# Substitutions in a minibinder against a Sphingobacterium 2Fe-2S protein

Target, a 2Fe-2S iron-sulfur cluster-binding protein: MELINYKKVNIEVIDRDGSQKKNTIEINTEDNLMEVLKKSNYDMRATCGGMGLCADCHCEILSGFNNFPALTDQECETLDTLPMIFPKSRLACQIRTGIYLSNIKIRLINLL

Starting binder, 80 residues: DKKEEKILKLLKSFPKRFYIMLVRAYAKFKALLKKKGLSLKDFNSPKYIEIIDELAEQMDSREGLYWLRFIQKIKEVIKQ

This is the structural model for those sequences.
């Protein structure tokens, strides 16, 4: 059997209630990580259109952080406005899907 | 050298309140790399990444955020 579908990867997500689940997600050029999490039925109510103003898309990268796309100065400034952040905090709407998401673990951060 | 000068000039793009912390962290980082037989060019080495993370753990969360951002900018300078 040949596996030709390299557009799908697995990620582990710790939801805000502490529940942990492995999710199969699609890699595509149109989605960011926030949109993928929405499609996986996580509460991602942010509607800022990926502008990085969303408290709902704040997550902590628990594994594989160094392989992610670099933070921009704008993302850092937006994160710095939030009341609680971590060194490896990211805004999911600022993370394009890619192979670097394979087998990572992330935690969704509580609203407010 | 020219790359060291470029790296230190990166501070200008960061909030001034983090300058002292970033300079100190950078100095510690270089010393720890040297103890492991590594240089700034070894940015894909697991030991290089461990040192970055160890230093971030000694910082508060906002310091750590900007430290990891500073490392990302250093990598771009080194790739040139």
């Amino acid at each position: 059997m040949e596996l030709i579908n390299y557009k799908k990867v697995n990620i582990e997500v710790i939801d805000r209630d502490g529940s942990q689940k492995k999710n199969t997600i699609e890699i595509n050029t149109e989605d960011n990580l926030m949109e993928v999490l929405k499609k996986s039925n996580y509460d991602m109510r942010a509607t800022c259109g990926g502008m990085g103003l969303c408290a709902d898309c704040h997550c902590e990268i628990l594994s594989g952080f160094n392989n992610f796309p670099a933070l921009t100065d704008q993302e850092c400034e937006t994160l710095d406005t939030l009341p609680m952040i971590f060194p490896k905090s990211r805004l999911a709407c600022q993370i394009r899907t890619g192979i670097y998401l394979s087998n990572i673990k992330i935690r969704l951060i509580n609203l407010l | 050298d020219k790359k060291e000068e470029k790296i230190l000039k990166l501070l200008k793009s960061f909030p001034k309140r983090f300058y002292i912390m970033l300079v100190r962290a950078y100095a510690k980082f270089k010393a720890l790399l040297k103890k492991k037989g590594l240089s700034l060019k070894d940015f894909n080495s697991p030991k290089y990444i461990e040192i970055i993370d160890e230093l971030a753990e000694q910082m508060d969360s906002r310091e750590g955020l900007y430290w990891l951002r500073f490392i990302q900018k250093i990598k771009e300078v080194i790739k040139q």

The target site combined acidic residues (Asp73, Asp80), nonpolar side chains (Phe65, Leu71, Cys76, Leu79, Ile85, Pro87) and the basic Lys88. The binder met it mainly through helix 4, with further contacts from helix 3. All structures and outcomes here were computed, and none was tested experimentally.

## Round 1: leucine 65 to valine

Binder Leu65, in helix 4, packed against target Cys76, Leu79 and Ile85. The variant scored below the starting design. Valine touched Cys76 and Pro87 but lost Leu79 and Ile85, probably being too short to span this hydrophobic patch.

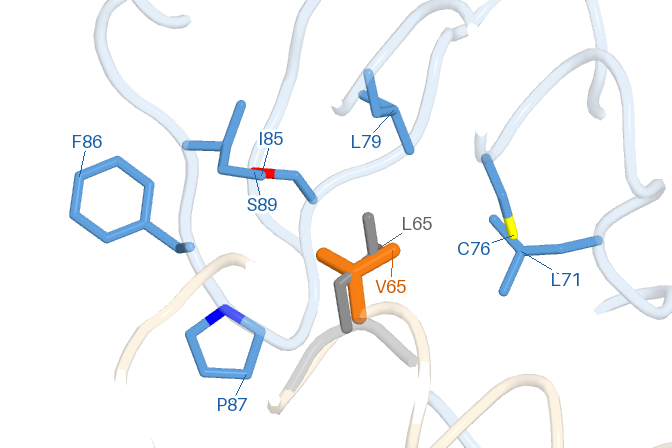
Leucine 65 to valine near target Cys76, Leu79, Ile85 and Pro87, with the old side chain gray, the new one orange and target residues blue. In every panel, a dashed line is a polar contact in that particular model; only those that persist from model to model count as bonds in the text.

## Round 2: lysine 73 to asparagine

Binder Lys73, in helix 4, formed a salt bridge with target Asp73. With asparagine, the design fell below the start. The shorter, neutral side chain made no lasting contact, suggesting that the charge pair had helped.

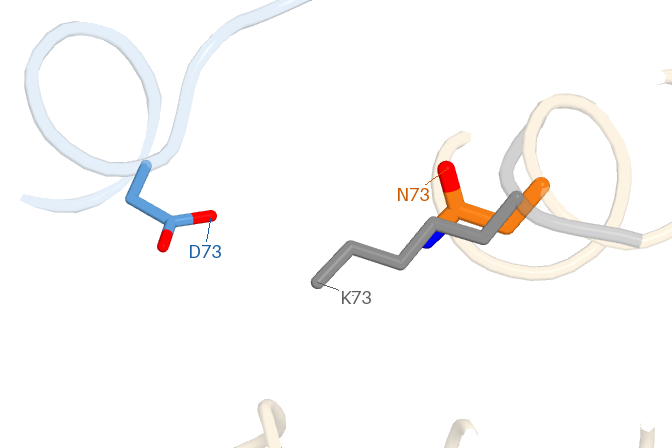
Lysine 73 to asparagine beside target Asp73.

## Round 3: glutamate 63 to glutamine

Binder Glu63 lay in helix 4 without a stable target contact. The variant scored about level with the start and was not kept. Glutamine also stayed clear of the target, so this charge seemed to matter little.

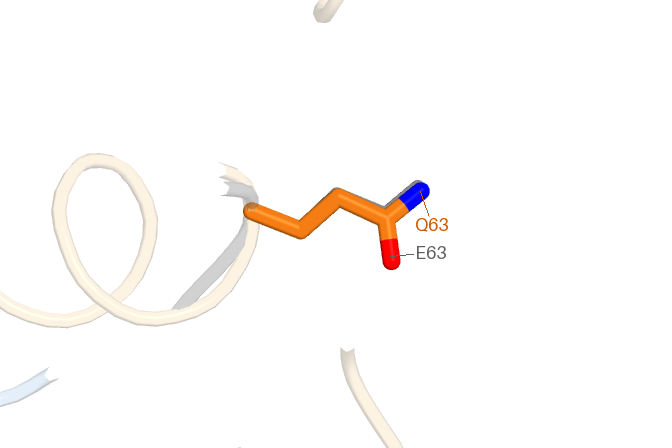
Glutamate 63 to glutamine, with no target residue close enough to draw.

## Round 4: arginine 62 to leucine

Binder Arg62, in helix 4, formed a salt bridge with target Asp80, hydrogen-bonded to the backbone of Asp80 and Leu82, and packed on Asp80 and Ile85. Leucine scored below it. The packing survived but the polar interactions did not, which likely explained the drop.

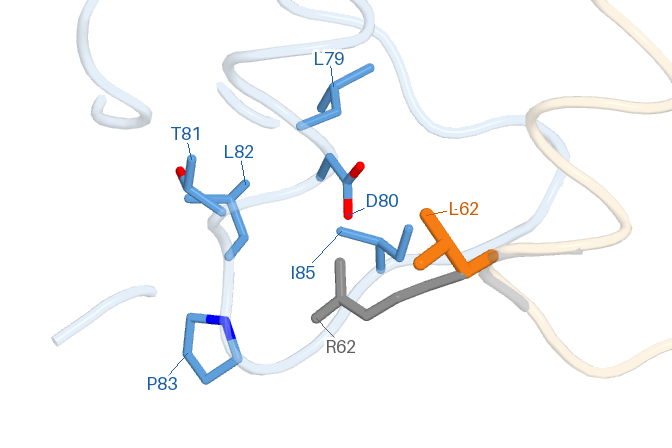
Arginine 62 to leucine near target Asp80, Leu82 and Ile85.

## Round 5: isoleucine 49 to threonine

Binder Ile49, in helix 3, rested against target Asn66. The substitution made little difference and was dropped. Threonine only grazed Asn66, implying that this contact contributed little.

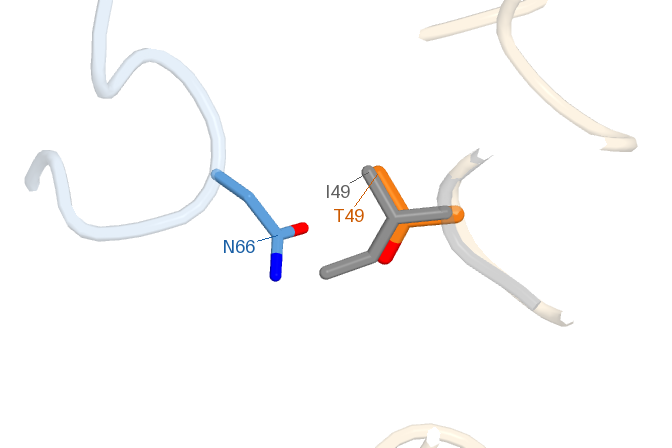
Isoleucine 49 to threonine beside target Asn66.

## Round 6: arginine 62 to glutamate

This substitution reversed the charge of the binder residue that gripped target Asp80 and the nearby backbone. The result was far below the start, with no reliable binding pose predicted. A carboxylate cannot donate arginine's hydrogen bonds and would probably repel Asp80, a plausible reason it fared worse than leucine.

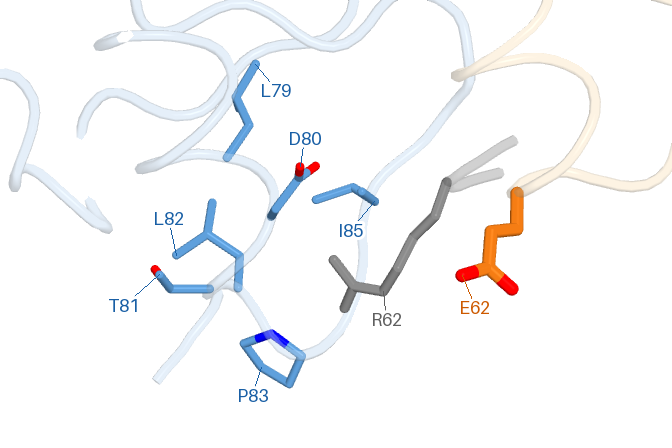
Arginine 62 to glutamate near target Asp80, Leu82 and Ile85.

## Round 7: leucine 68 to alanine

Binder Leu68, in helix 4, packed against target Phe65, Pro87 and Lys88. Alanine scored far below leucine, and the binder could not be placed with confidence. A lone methyl group presumably left too much of this surface uncovered.

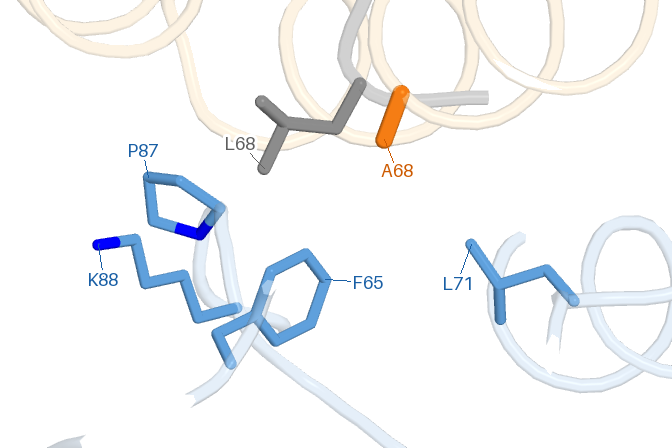
Leucine 68 to alanine near target Phe65, Pro87 and Lys88.

## Round 8: arginine 69 to proline

Binder Arg69, in helix 4, packed on target Leu71, Thr72 and Cys76, hydrogen-bonded to the Leu71 backbone and formed a salt bridge with Asp73. The design dropped far below the start and had no dependable pose. Proline lacks both arginine's reach and a backbone NH, so it probably disturbed the helix as well as removing contacts.

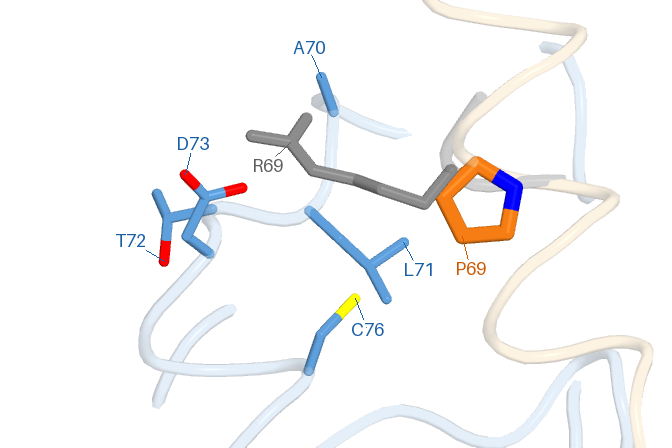
Arginine 69 to proline, laid onto the earlier design's pose, near target Leu71, Thr72, Asp73 and Cys76.

## Round 9: aspartate 53 to glutamine

Binder Asp53, in helix 3, formed a salt bridge with target Lys88. Glutamine scored far below aspartate, leaving the arrangement of the complex uncertain. Being neutral and longer, it may have removed an anchor and fitted the space poorly.

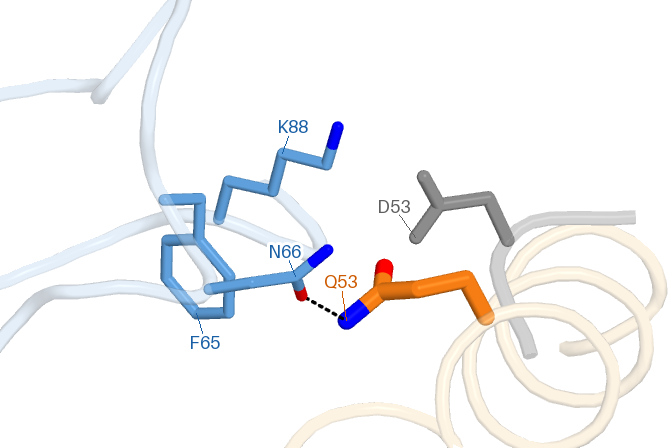
Aspartate 53 to glutamine near target Phe65, Asn66 and Lys88.

## Round 10: glutamine 72 to glutamate

Binder Gln72, in helix 4, packed on target Ala70 and hydrogen-bonded to the Leu71 backbone. The variant came in below the start. Glutamate kept the packing but lost the hydrogen bond, and its negative charge may have been unfavorable near backbone carbonyls.

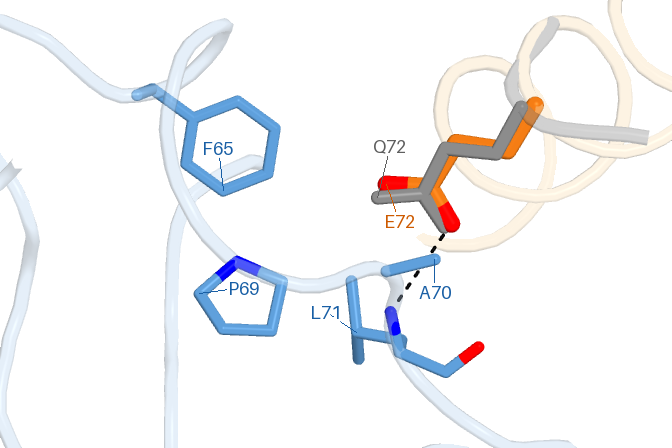
Glutamine 72 to glutamate beside target Ala70 and Leu71.

## Round 11: aspartate 53 to asparagine

Here the binder's salt-bridge partner for target Lys88 became an amide of similar size. It scored below the start, though less severely than glutamine had. Asparagine still hydrogen-bonded to Lys88, suggesting that the original length preserved part of the interaction while the charge supplied the rest.

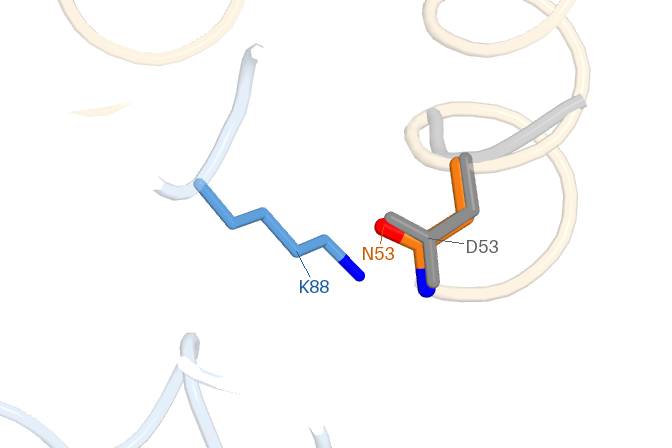
Aspartate 53 to asparagine beside target Lys88.

## Round 12: glutamine 72 to alanine

This substitution truncated the binder side chain that contacted target Ala70 and the Leu71 backbone. The design scored roughly even with the start and was set aside. Alanine merely brushed Ala70 and made no hydrogen bond, so glutamate's earlier penalty more likely came from its charge than from the lost bond.

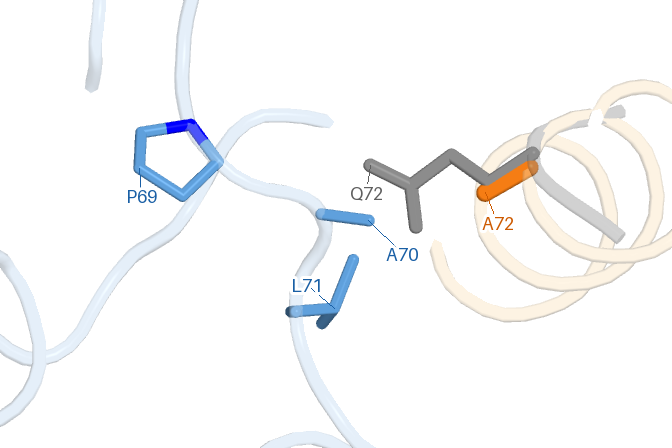
Glutamine 72 to alanine beside target Ala70 and Leu71.

## Round 13: arginine 69 to tyrosine

Binder Arg69 lay across target Leu71, Thr72 and Cys76 and paired with Asp73. Tyrosine scored above it, and this variant became the best design so far. The new residue packed on all of these and hydrogen-bonded to the side chain and backbone of Asp73. A broad ring with a hydroxyl apparently suited this partly nonpolar, partly acidic surface.

Nearby, binder Gln72 gained packing on target Leu71. The improvement came even though binder Leu65 lost contact with target Cys76, Tyr66 lost its hydrogen bond to Asp80, and Lys73 lost its salt bridge.

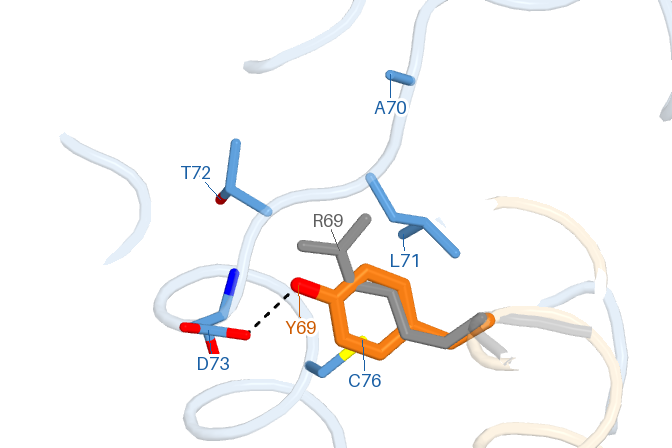
Arginine 69 to tyrosine near target Leu71, Thr72, Asp73 and Cys76.

## Round 14: tyrosine 66 to proline

In the design carrying Tyr69, binder Tyr66 of helix 4 packed on target Cys76 and Asp80. Proline scored far below the best design so far and yielded no trustworthy pose. Helix distortion and loss of the ring were both plausible causes, and this round could not separate them.

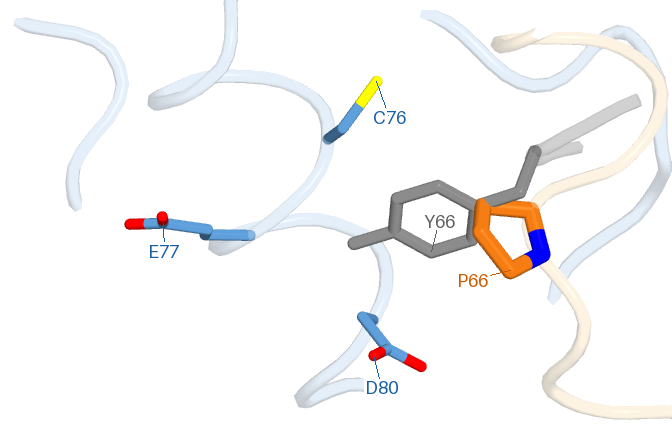
Tyrosine 66 to proline, laid onto the earlier design's pose, near target Cys76, Glu77 and Asp80.

## Round 15: leucine 65 to phenylalanine

Binder Leu65 now packed against target Leu79, Ile85 and Pro87. The variant scored above the best design so far and replaced it, with Tyr69 retained. Phenylalanine kept those contacts and also reached Leu71 and Cys76. Together with the valine result, this suggested that the patch favored a larger hydrophobic side chain.

Binder Arg62 gained a hydrogen bond to the target Pro83 backbone, and binder Tyr66 and Lys73 recovered their polar contacts. Binder Ser61 lost its packing on target Ile85 and Phe86 and its hydrogen bond to the Ile85 backbone.

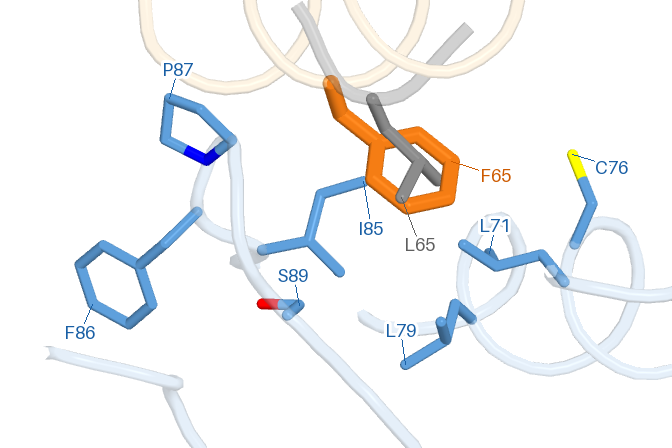
Leucine 65 to phenylalanine near target Leu71, Cys76, Leu79, Ile85 and Pro87.

## Round 16: serine 61 to isoleucine

Binder Ser61, in helix 4, by now only skimmed target Ile85, Phe86 and Pro87. Isoleucine put the design far below the best design so far. It packed on Ile85 and Phe86, while binder Arg62 lost its bond to target Pro83 but gained packing on Asp80, and binder Lys75 hydrogen-bonded to the target Asn66 backbone. These contacts did not explain so large a drop.

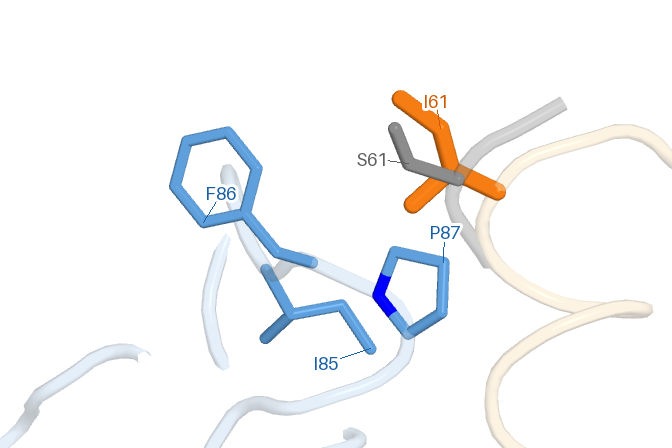
Serine 61 to isoleucine near target Ile85, Phe86 and Pro87.

## Round 17: serine 39 to threonine

Binder Ser39 sat in a loop, with no persistent target contact. Threonine scored about the same and was not adopted. It too made no lasting contact, consistent with a position outside the interface.

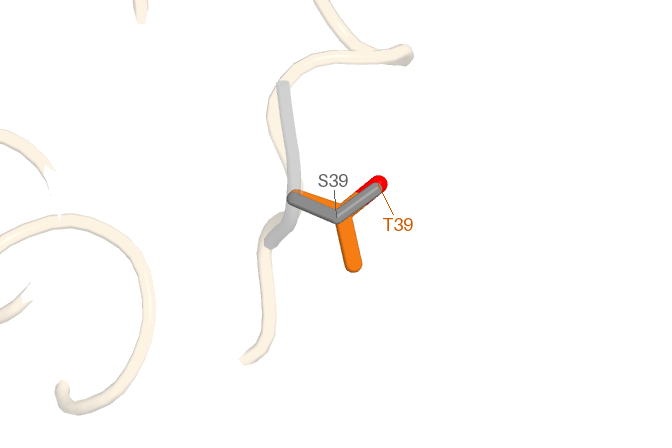
Serine 39 to threonine, with no target residue close enough to draw.

## The final design

The best design overall came from round 15 and carried arginine 69 to tyrosine and leucine 65 to phenylalanine. It scored far above the start, with a confidently predicted interface.

Final binder: DKKEEKILKLLKSFPKRFYIMLVRAYAKFKALLKKKGLSLKDFNSPKYIEIIDELAEQMDSREGFYWLYFIQKIKEVIKQ

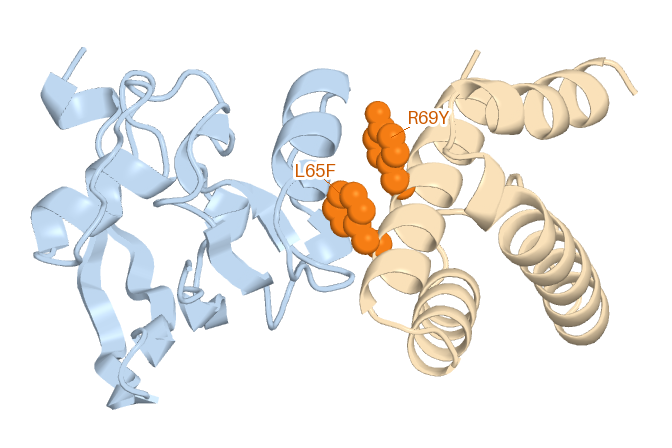
The final complex, with the target pale blue, the binder pale orange and the substituted side chains as orange spheres.

## What the predictions favored

The predictions favored large side chains on helix 4. Binder Phe65 covered the target's hydrophobic patch of Leu71, Cys76, Leu79, Ile85 and Pro87, and binder Leu68 covered target Phe65, Pro87 and Lys88. Binder Tyr69 combined ring packing with a hydrogen bond to target Asp73, much as binder Tyr66 did with Asp80.

Around this core, they favored complementary charges: binder Arg62 at target Asp80, binder Lys73 at target Asp73, and binder Asp53 at target Lys88. Binder positions 39, 49, 63 and 72 each tolerated a neutral replacement without gain.

They disfavored smaller side chains at binder positions 65 and 68, neutralizing those charge pairs, glutamate at 62 or 72, proline at 66 or 69, and isoleucine at 61 despite its added packing.